# Tuning a nanobody against an S1 motif protein

The target is an S1 motif domain-containing protein from Halobacteroidaceae, possibly just one domain of it: MVEAGDVLEGIVLEVKEKTAVIKFGNKAIEAKVLVDLKVGERVKVKVKGFYNGQLVLKVLKRKDDSGLIDFRV

The starting binder is a nanobody: QVQLQESGGGLVQAGGSLRLSCAASGGTISNYAMAWFRQAPGKAREFAAGISRSGGITDYEDSVKGRFTISRDNAKNTMYLQMNSLKPEDTAVYYCAAEEQIITTGGFYPGIFKYWGKGTQVTVSS

The predicted pose of the binder on its target:
């Protein structure tokens, strides 16, 4: 169970026309995106909350691989 | 703080076209997903169209698909809504909205978006 403010790390498994399949831990979800994702991309997200019972995530900024930084704080 | 201002609304006959603009200041829209919402008289504000930062991903409410086209020009710091084949049911105040990059298992609701314009009236007469 996730709550608003939680930070999750996922990996993009598929990118479709208007949705993406993103794996968070052992669970994959298919979600609508207004963000340009690529297959294989690692993303950190913050749970914005639930709106009409549906999960909304905000993608957090990240540094590139040469300087990976914990951005949960 | 990005500030948003809509323009291009007005009175048009059914079957006609309008192009709305949403100009941004105080920040660049290139960092934001953007959307148009509309509020008809006596109804809740509802999603009409959305667009990713690059413009590569768009989404539309079913009632406007094929008639409305959302676009953006990040160099001009402006988002657009081309509205064709307008119907009286499209009569509403149209709002532009912006938010950081969004992923959702459901729809796009007003509470998701942080930045808003003040709206522009579109009236479609029969």
């Amino acid at each position: 169970m996730v709550e608003a403010g939680d930070v999750l790390e996922g990996i993009v498994l598929e990118v479709k026309e208007k949705t993406a399949v993103i794996k968070f831990g052992n669970k994959a979800i298919e979600a609508k995106v207004l963000v340009d994702l690529k297959v294989g991309e690692r993303v950190k997200v913050k749970v914005k909350g639930f709106y009409n019972g549906q999960l909304v995530l905000k993608v957090l900024k990240r540094k590139d691989d040469s300087g990976l930084i914990d951005f949960r704080v | 703080q990005v500030q948003l201002q809509e323009s291009g609304g007005g009175l048009v006959q059914a079957g006609g076209s309008l192009r709305l603009s949403c100009a941004a200041s105080g920040g660049t829209i290139s960092n934001y997903a953007m959307a148009w919402f509309r509020q008809a008289p006596g109804k809740a504000r509802e999603f009409a169209a959305g667009i990713s930062r690059s413009g590569g991903i768009t989404d539309y409410e079913d009632s406007v698909k094929g008639r409305f086209t959302i676009s953006r020009d990040n160099a001009k710091n402006t988002m657009y809504l081309q509205m064709n084949s307008l119907k009286p049911e499209d009569t509403a105040v149209y709002y532009c909205a912006a938010e950081e990059q969004i992923i959702t298992t459901g729809g796009f609701y007003p509470g998701i978006f942080k930045y808003w314009g003040k709206g522009t009236q579109v009236t479609v007469s029969s």

Residues are numbered sequentially along each chain, without an antibody numbering scheme. All structures and binding outcomes here are computed, not measured.

The site consists mostly of β-strands. The nanobody's CDR3 forms backbone hydrogen bonds with target K32 and L34 on one side and target L55, L57 and V59 on the other. CDR2 reaches target loop residues K18 and D36. Each mutant is built on and compared with the template, the best design so far.

## Around the edges of the site

T58A+E100D ranks higher than the starting design. In CDR2, position 58 only grazes target K18 with either side chain. In CDR3, the shorter aspartate keeps the packing and salt bridge with target K58, while the backbone of binder G111 gains a hydrogen bond to target Y51. Neither swap can be credited alone, and both enter the template.

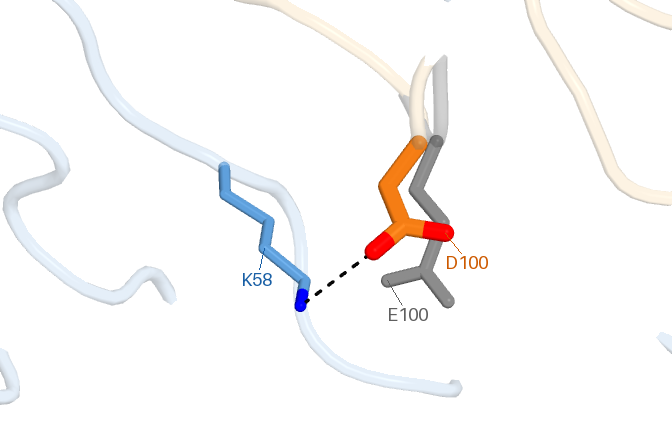
E100D beside target K58, with the old side chain gray, the new one orange and target residues blue. Only one of the repeated predictions is pictured each time, with dashes for its possible hydrogen bonds; some don't hold up in repeat predictions, and the text doesn't count them.

With S52H+G111R, predicted affinity falls steeply. The small CDR2 serine rests against target L34 and hydrogen-bonds to target D36, whereas histidine merely brushes target V33. In CDR3, arginine packs against target Y51 in place of glycine's backbone bond. Binder E99 also loses its salt bridge to target K48, suggesting that the added bulk shifts the fit. Neither swap is kept.

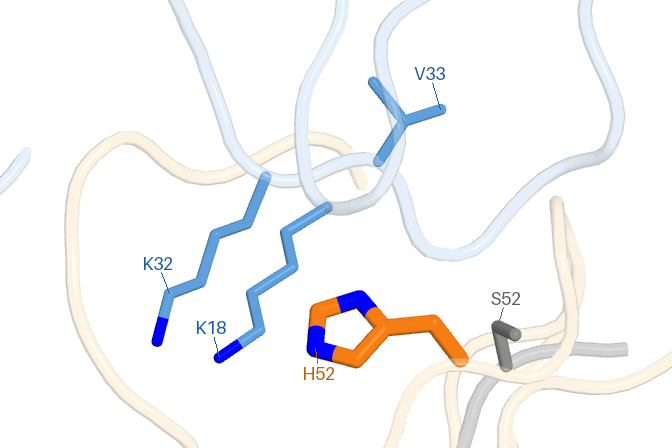
S52H near target K18, K32 and V33, with the old binder laid onto the new pose.

G106D is predicted to be very harmful. This CDR3 glycine skims target K32, Q54 and L55. Aspartate settles against Q54, but binder T104 loses its hydrogen bond to the target L55 backbone, and binder A33 comes off target L34. The loop may have to rearrange to fit a side chain here.

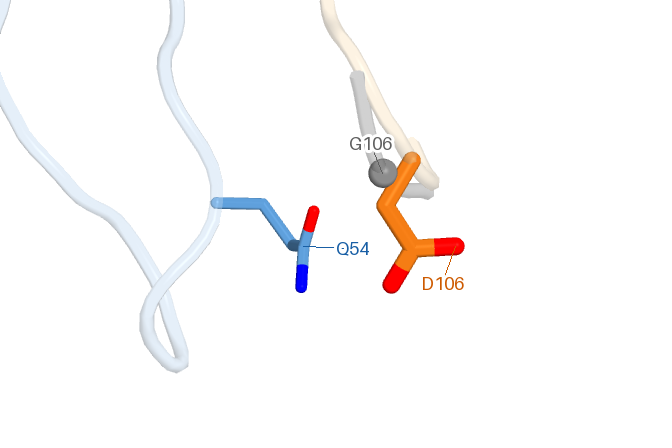
G106D next to target Q54.

I51V ranks about level with the template, which stays unchanged. Both side chains make only marginal contact with target L34, so trimming this CDR2 residue probably takes little from the interface.

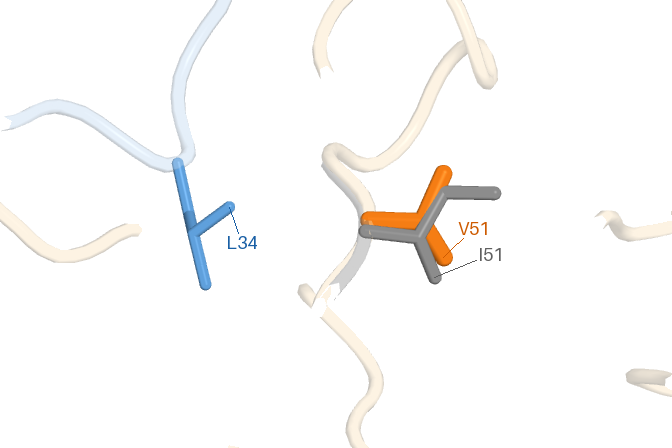
I51V next to target L34.

## CDR3 along the target's strands

G50K+I102V is much less likely to bind, by the model. In the template, G50 of CDR2 lies just within reach of target L34, and I102 of CDR3 pairs with that residue's backbone. The mutant cannot be placed reliably on the target, so its contacts cannot show which swap is responsible.

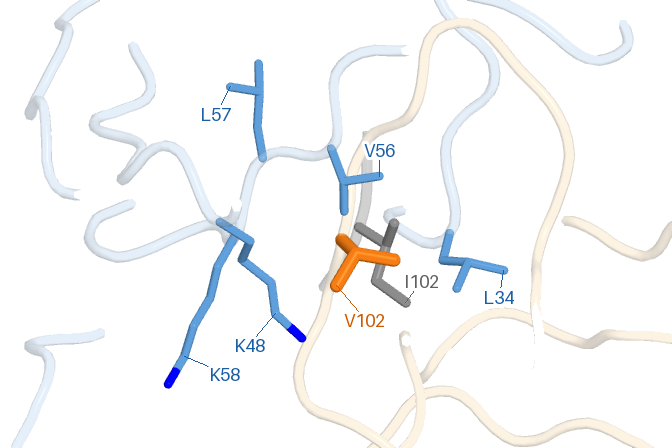
I102V with target L34, K48, V56, L57 and K58.

I103L is predicted to diminish binding. Binder I103 sits in a hydrophobic pocket of target I22, V33, V35, L57 and V59, with a backbone bond to L57. Leucine keeps all of these, although the bond from binder G111 to target Y51 disappears. The contacts explain little, but isoleucine's branch next to the backbone may better suit a strand-like segment.

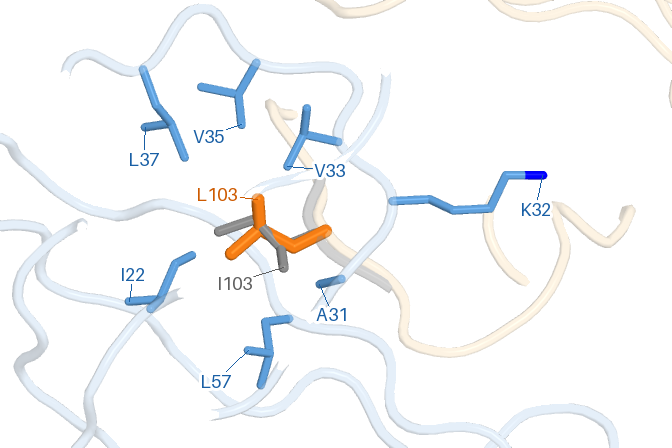
I103L among target residues including I22, V33, V35 and L57.

I112M ranks far lower. Farther along CDR3, isoleucine lies against both target Y51 and V56, while methionine holds only V56. The bond from binder G111 to target Y51 goes too, and a new one from the binder G106 backbone to target Q54 apparently cannot compensate. A flexible, unbranched chain may fill this patch poorly.

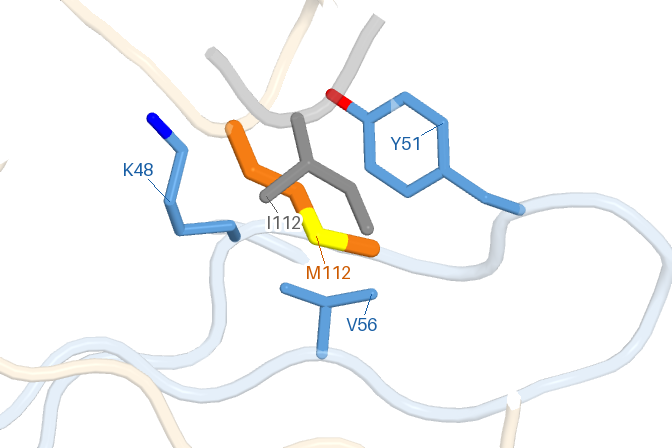
I112M with target K48, Y51 and V56.

For D59E+I103F, predicted affinity falls a long way. In CDR2, glutamate still touches target K18 but gives up aspartate's salt bridges to target K18 and K32. Phenylalanine keeps the pocket contacts and also reaches target A31 and V45. Touching more residues need not mean fitting better: the ring may crowd the pocket, the lost bridges may matter, or both.

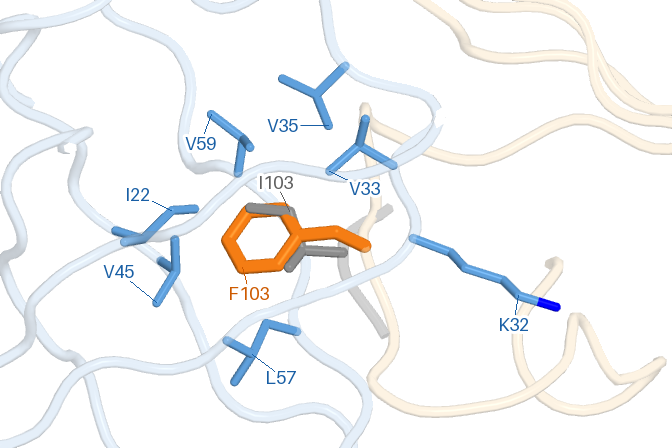
I103F among target residues including I22, V33, V45 and L57.

T104V is predicted to be harmful. The CDR3 threonine packs against target V56 and hydrogen-bonds to the target L55 backbone. Valine, similar in shape, keeps the packing and the backbone pairing with target K32, and now leans on K32 as well. But it has no hydroxyl to offer L55, and binder T105 also loses its bond to target Q54. These polar links seem worth more than the contacts gained nearby.

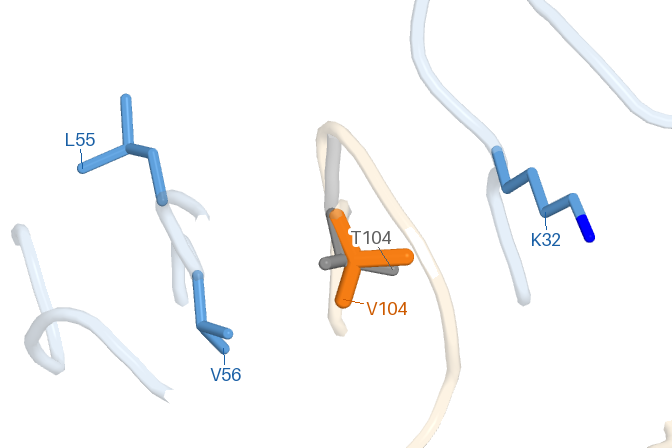
T104V with target K32, L55 and V56.

On its own, I102V ranks far lower than the template. The backbone bond to target L34 survives, so the contacts do not explain the drop. Removing this one carbon could nevertheless be enough to account for the low rank of G50K+I102V.

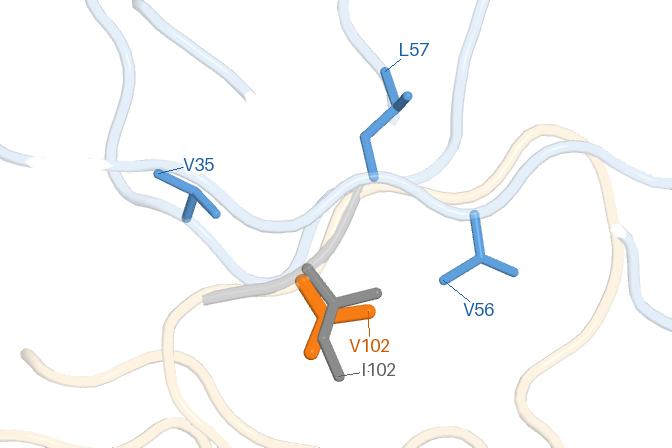
I102V with target V35, V56 and L57.

## The patch around target Y51

S52N+I112V is predicted to diminish binding greatly. Asparagine retains serine's contacts with target L34 and D36, and valine retains isoleucine's with target Y51 and V56. With the same partners on both counts, the cause is unclear and could lie in either swap.

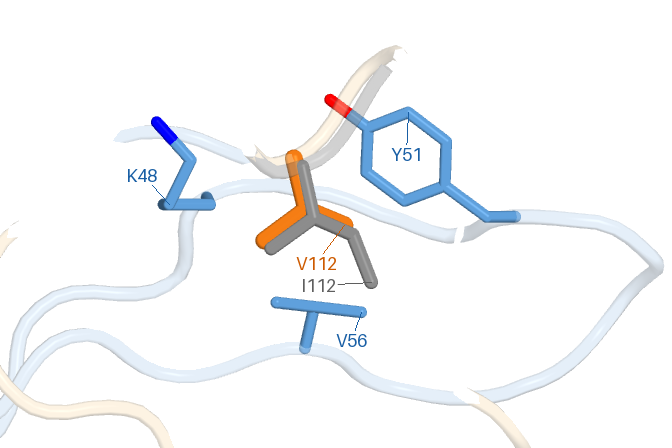
I112V with target K48, Y51 and V56.

By the model, I112L is far less likely to bind. Like methionine, leucine stays on target V56 and lets go of target Y51. Binder E99 also moves its salt bridge from target K48 to K58. Hydrophobicity alone seems insufficient here, and isoleucine's particular shape probably matters.

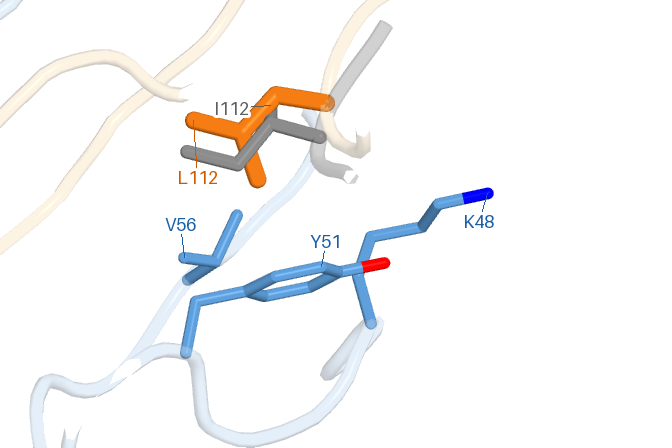
I112L with target K48, Y51 and V56.

T104V+Y109H ranks lower. Valine again forfeits the bond to the target L55 backbone. The CDR3 tyrosine covers target Y51 and N52, while the smaller histidine reaches only Y51. Because T104V already ranks lower by itself, the histidine's share is uncertain.

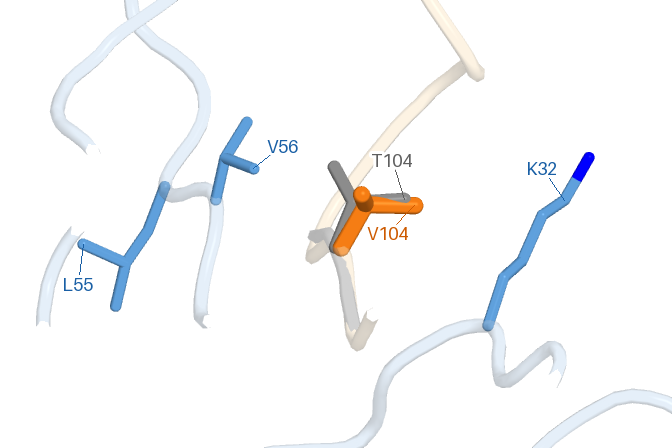
T104V in the double mutant, with target K32, L55 and V56.

## Target D36 and the CDR3 turn

I57T is predicted to boost binding. In the template, this CDR2 isoleucine hovers near target E17, K18 and V33 through D36 without firmly engaging them. Threonine packs against target V33 and hydrogen-bonds to target D36 through both backbone and side chain. A hydroxyl is plausibly a better neighbor for that carboxylate than a hydrocarbon.

Some contacts lapse: binder S52 with target L34, binder D59 with target K32, and binder G111 with target Y51. None therefore appears essential, and I57T joins the template.

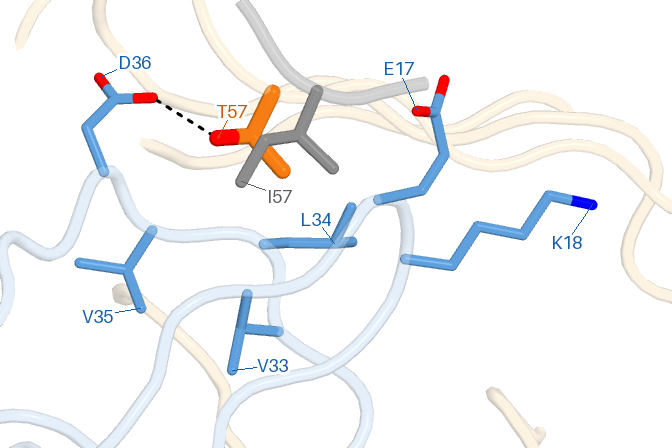
I57T with target E17, K18, V33, L34, V35 and D36.

On the updated template, G106D ranks far lower. Aspartate again lies against target Q54, and this time binder T104 loses its packing with target V56. In both backgrounds, the swap appears to disturb that nearby threonine.

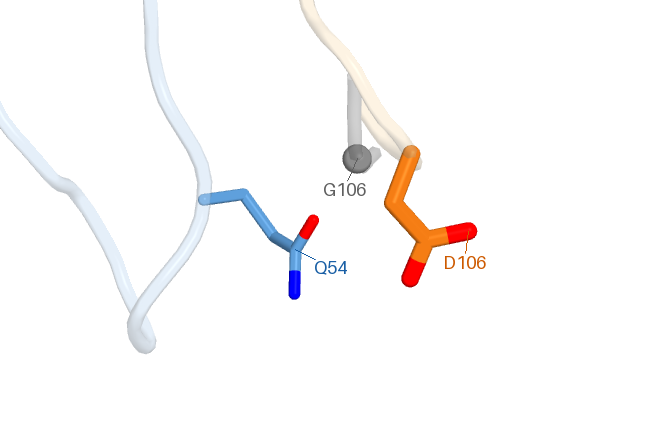
G106D on the updated template, beside target Q54.

T104F is predicted to be severely harmful. Threonine ties together target K32, L55 and V56, but with phenylalanine no dependable bound arrangement emerges. The ring lacks a hydroxyl and is probably too large for the space.

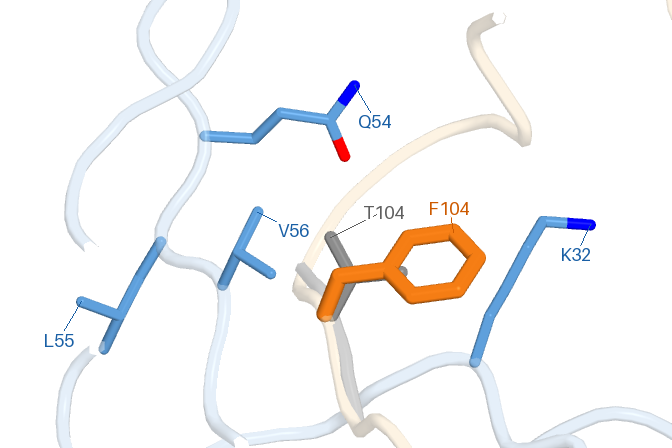
T104F with target K32, Q54, L55 and V56.

With Y109G, predicted affinity falls. Removing the ring ends this position's packing against target Y51 and N52, and glycine finds no lasting partner. New contacts from binder I102 to target L34 and binder F108 to target V33 seem not to replace that aromatic surface.

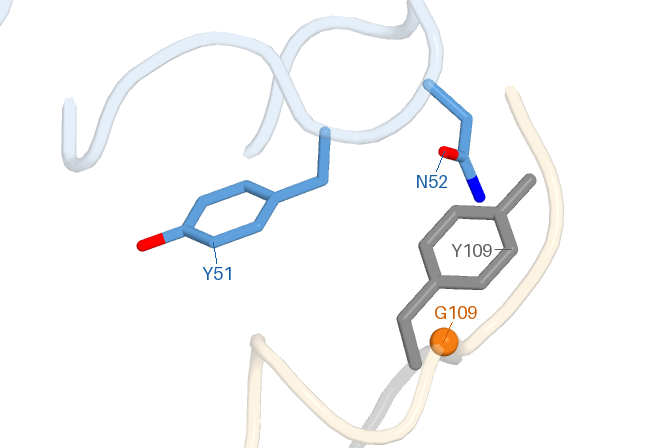
Y109G with target Y51 and N52.

## Either end of the paired CDR3 segment

Q101E ranks higher and is carried into the template. Glutamate preserves glutamine's packing against target V35 and V59 and its backbone bond to V59, and adds contact with target L34. Elsewhere, binder T57 gains a bond to the target V35 backbone, binder K65 a salt bridge to target E17, and binder F108 contact with target V33. The glutamate forms no salt bridge itself, so the benefit may come from better overall seating.

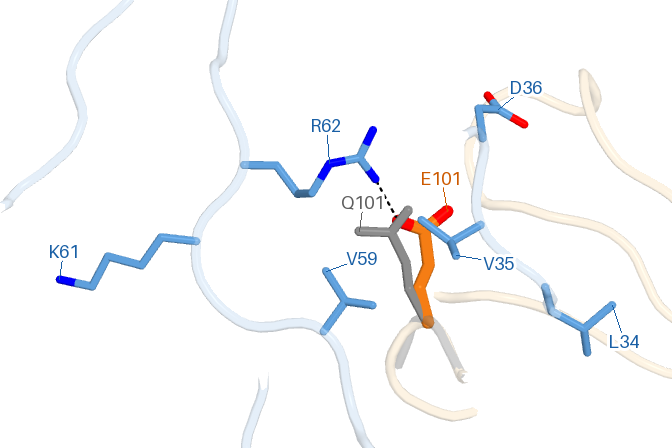
Q101E with target L34, V35, D36, V59, K61 and R62.

G106K is less likely to bind, according to the model. Where glycine makes only glancing contact, lysine packs against target Q54 and bonds to it through the backbone. However, binder T104 leaves target V56, and binder T105 loses its contacts with target I29 and Q54. Since both charges rank lower here, the loop probably depends on glycine's small size or flexibility.

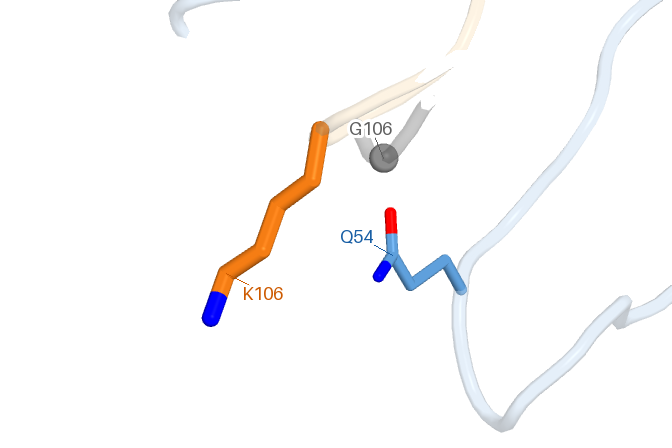
G106K next to target Q54.

## The interface as a whole

The best design carries I57T+T58A+E100D+Q101E. It ranks far higher than the start, and its interface is modelled with confidence.

Its sequence is: QVQLQESGGGLVQAGGSLRLSCAASGGTISNYAMAWFRQAPGKAREFAAGISRSGGTADYEDSVKGRFTISRDNAKNTMYLQMNSLKPEDTAVYYCAAEDEIITTGGFYPGIFKYWGKGTQVTVSS

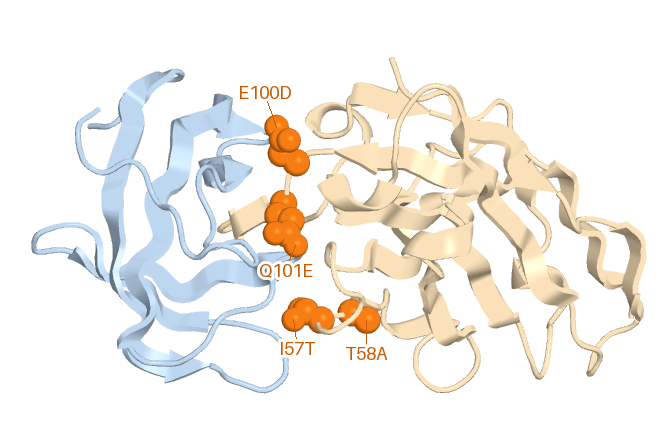
The final complex, with the target pale blue, the binder pale orange and side chains that differ from the start as orange spheres.

The predictions favor a binder whose residues 101 to 105 pair with the backbones of the target's strands. Within that stretch they prefer glutamate at 101, isoleucine at 102, isoleucine at 103 for the hydrophobic pocket, and threonine at 104 to bond with target L55. Beyond it, they favor glycine at 106, tyrosine at 109 over target Y51 and N52, and isoleucine at 112 against target Y51 and V56.

Around this core, the preferred design is polar. Small hydroxyl side chains at binder 52, 54 and 57 surround target D36, while binder E99 and D100 meet target K48 and K58.

The predictions argue against a charged side chain at binder 106, losing the hydroxyl at 104, and removing the ring at 109. They also discourage seemingly conservative swaps of the isoleucines at 102, 103 and 112, where even a close hydrophobic relative lowers predicted affinity.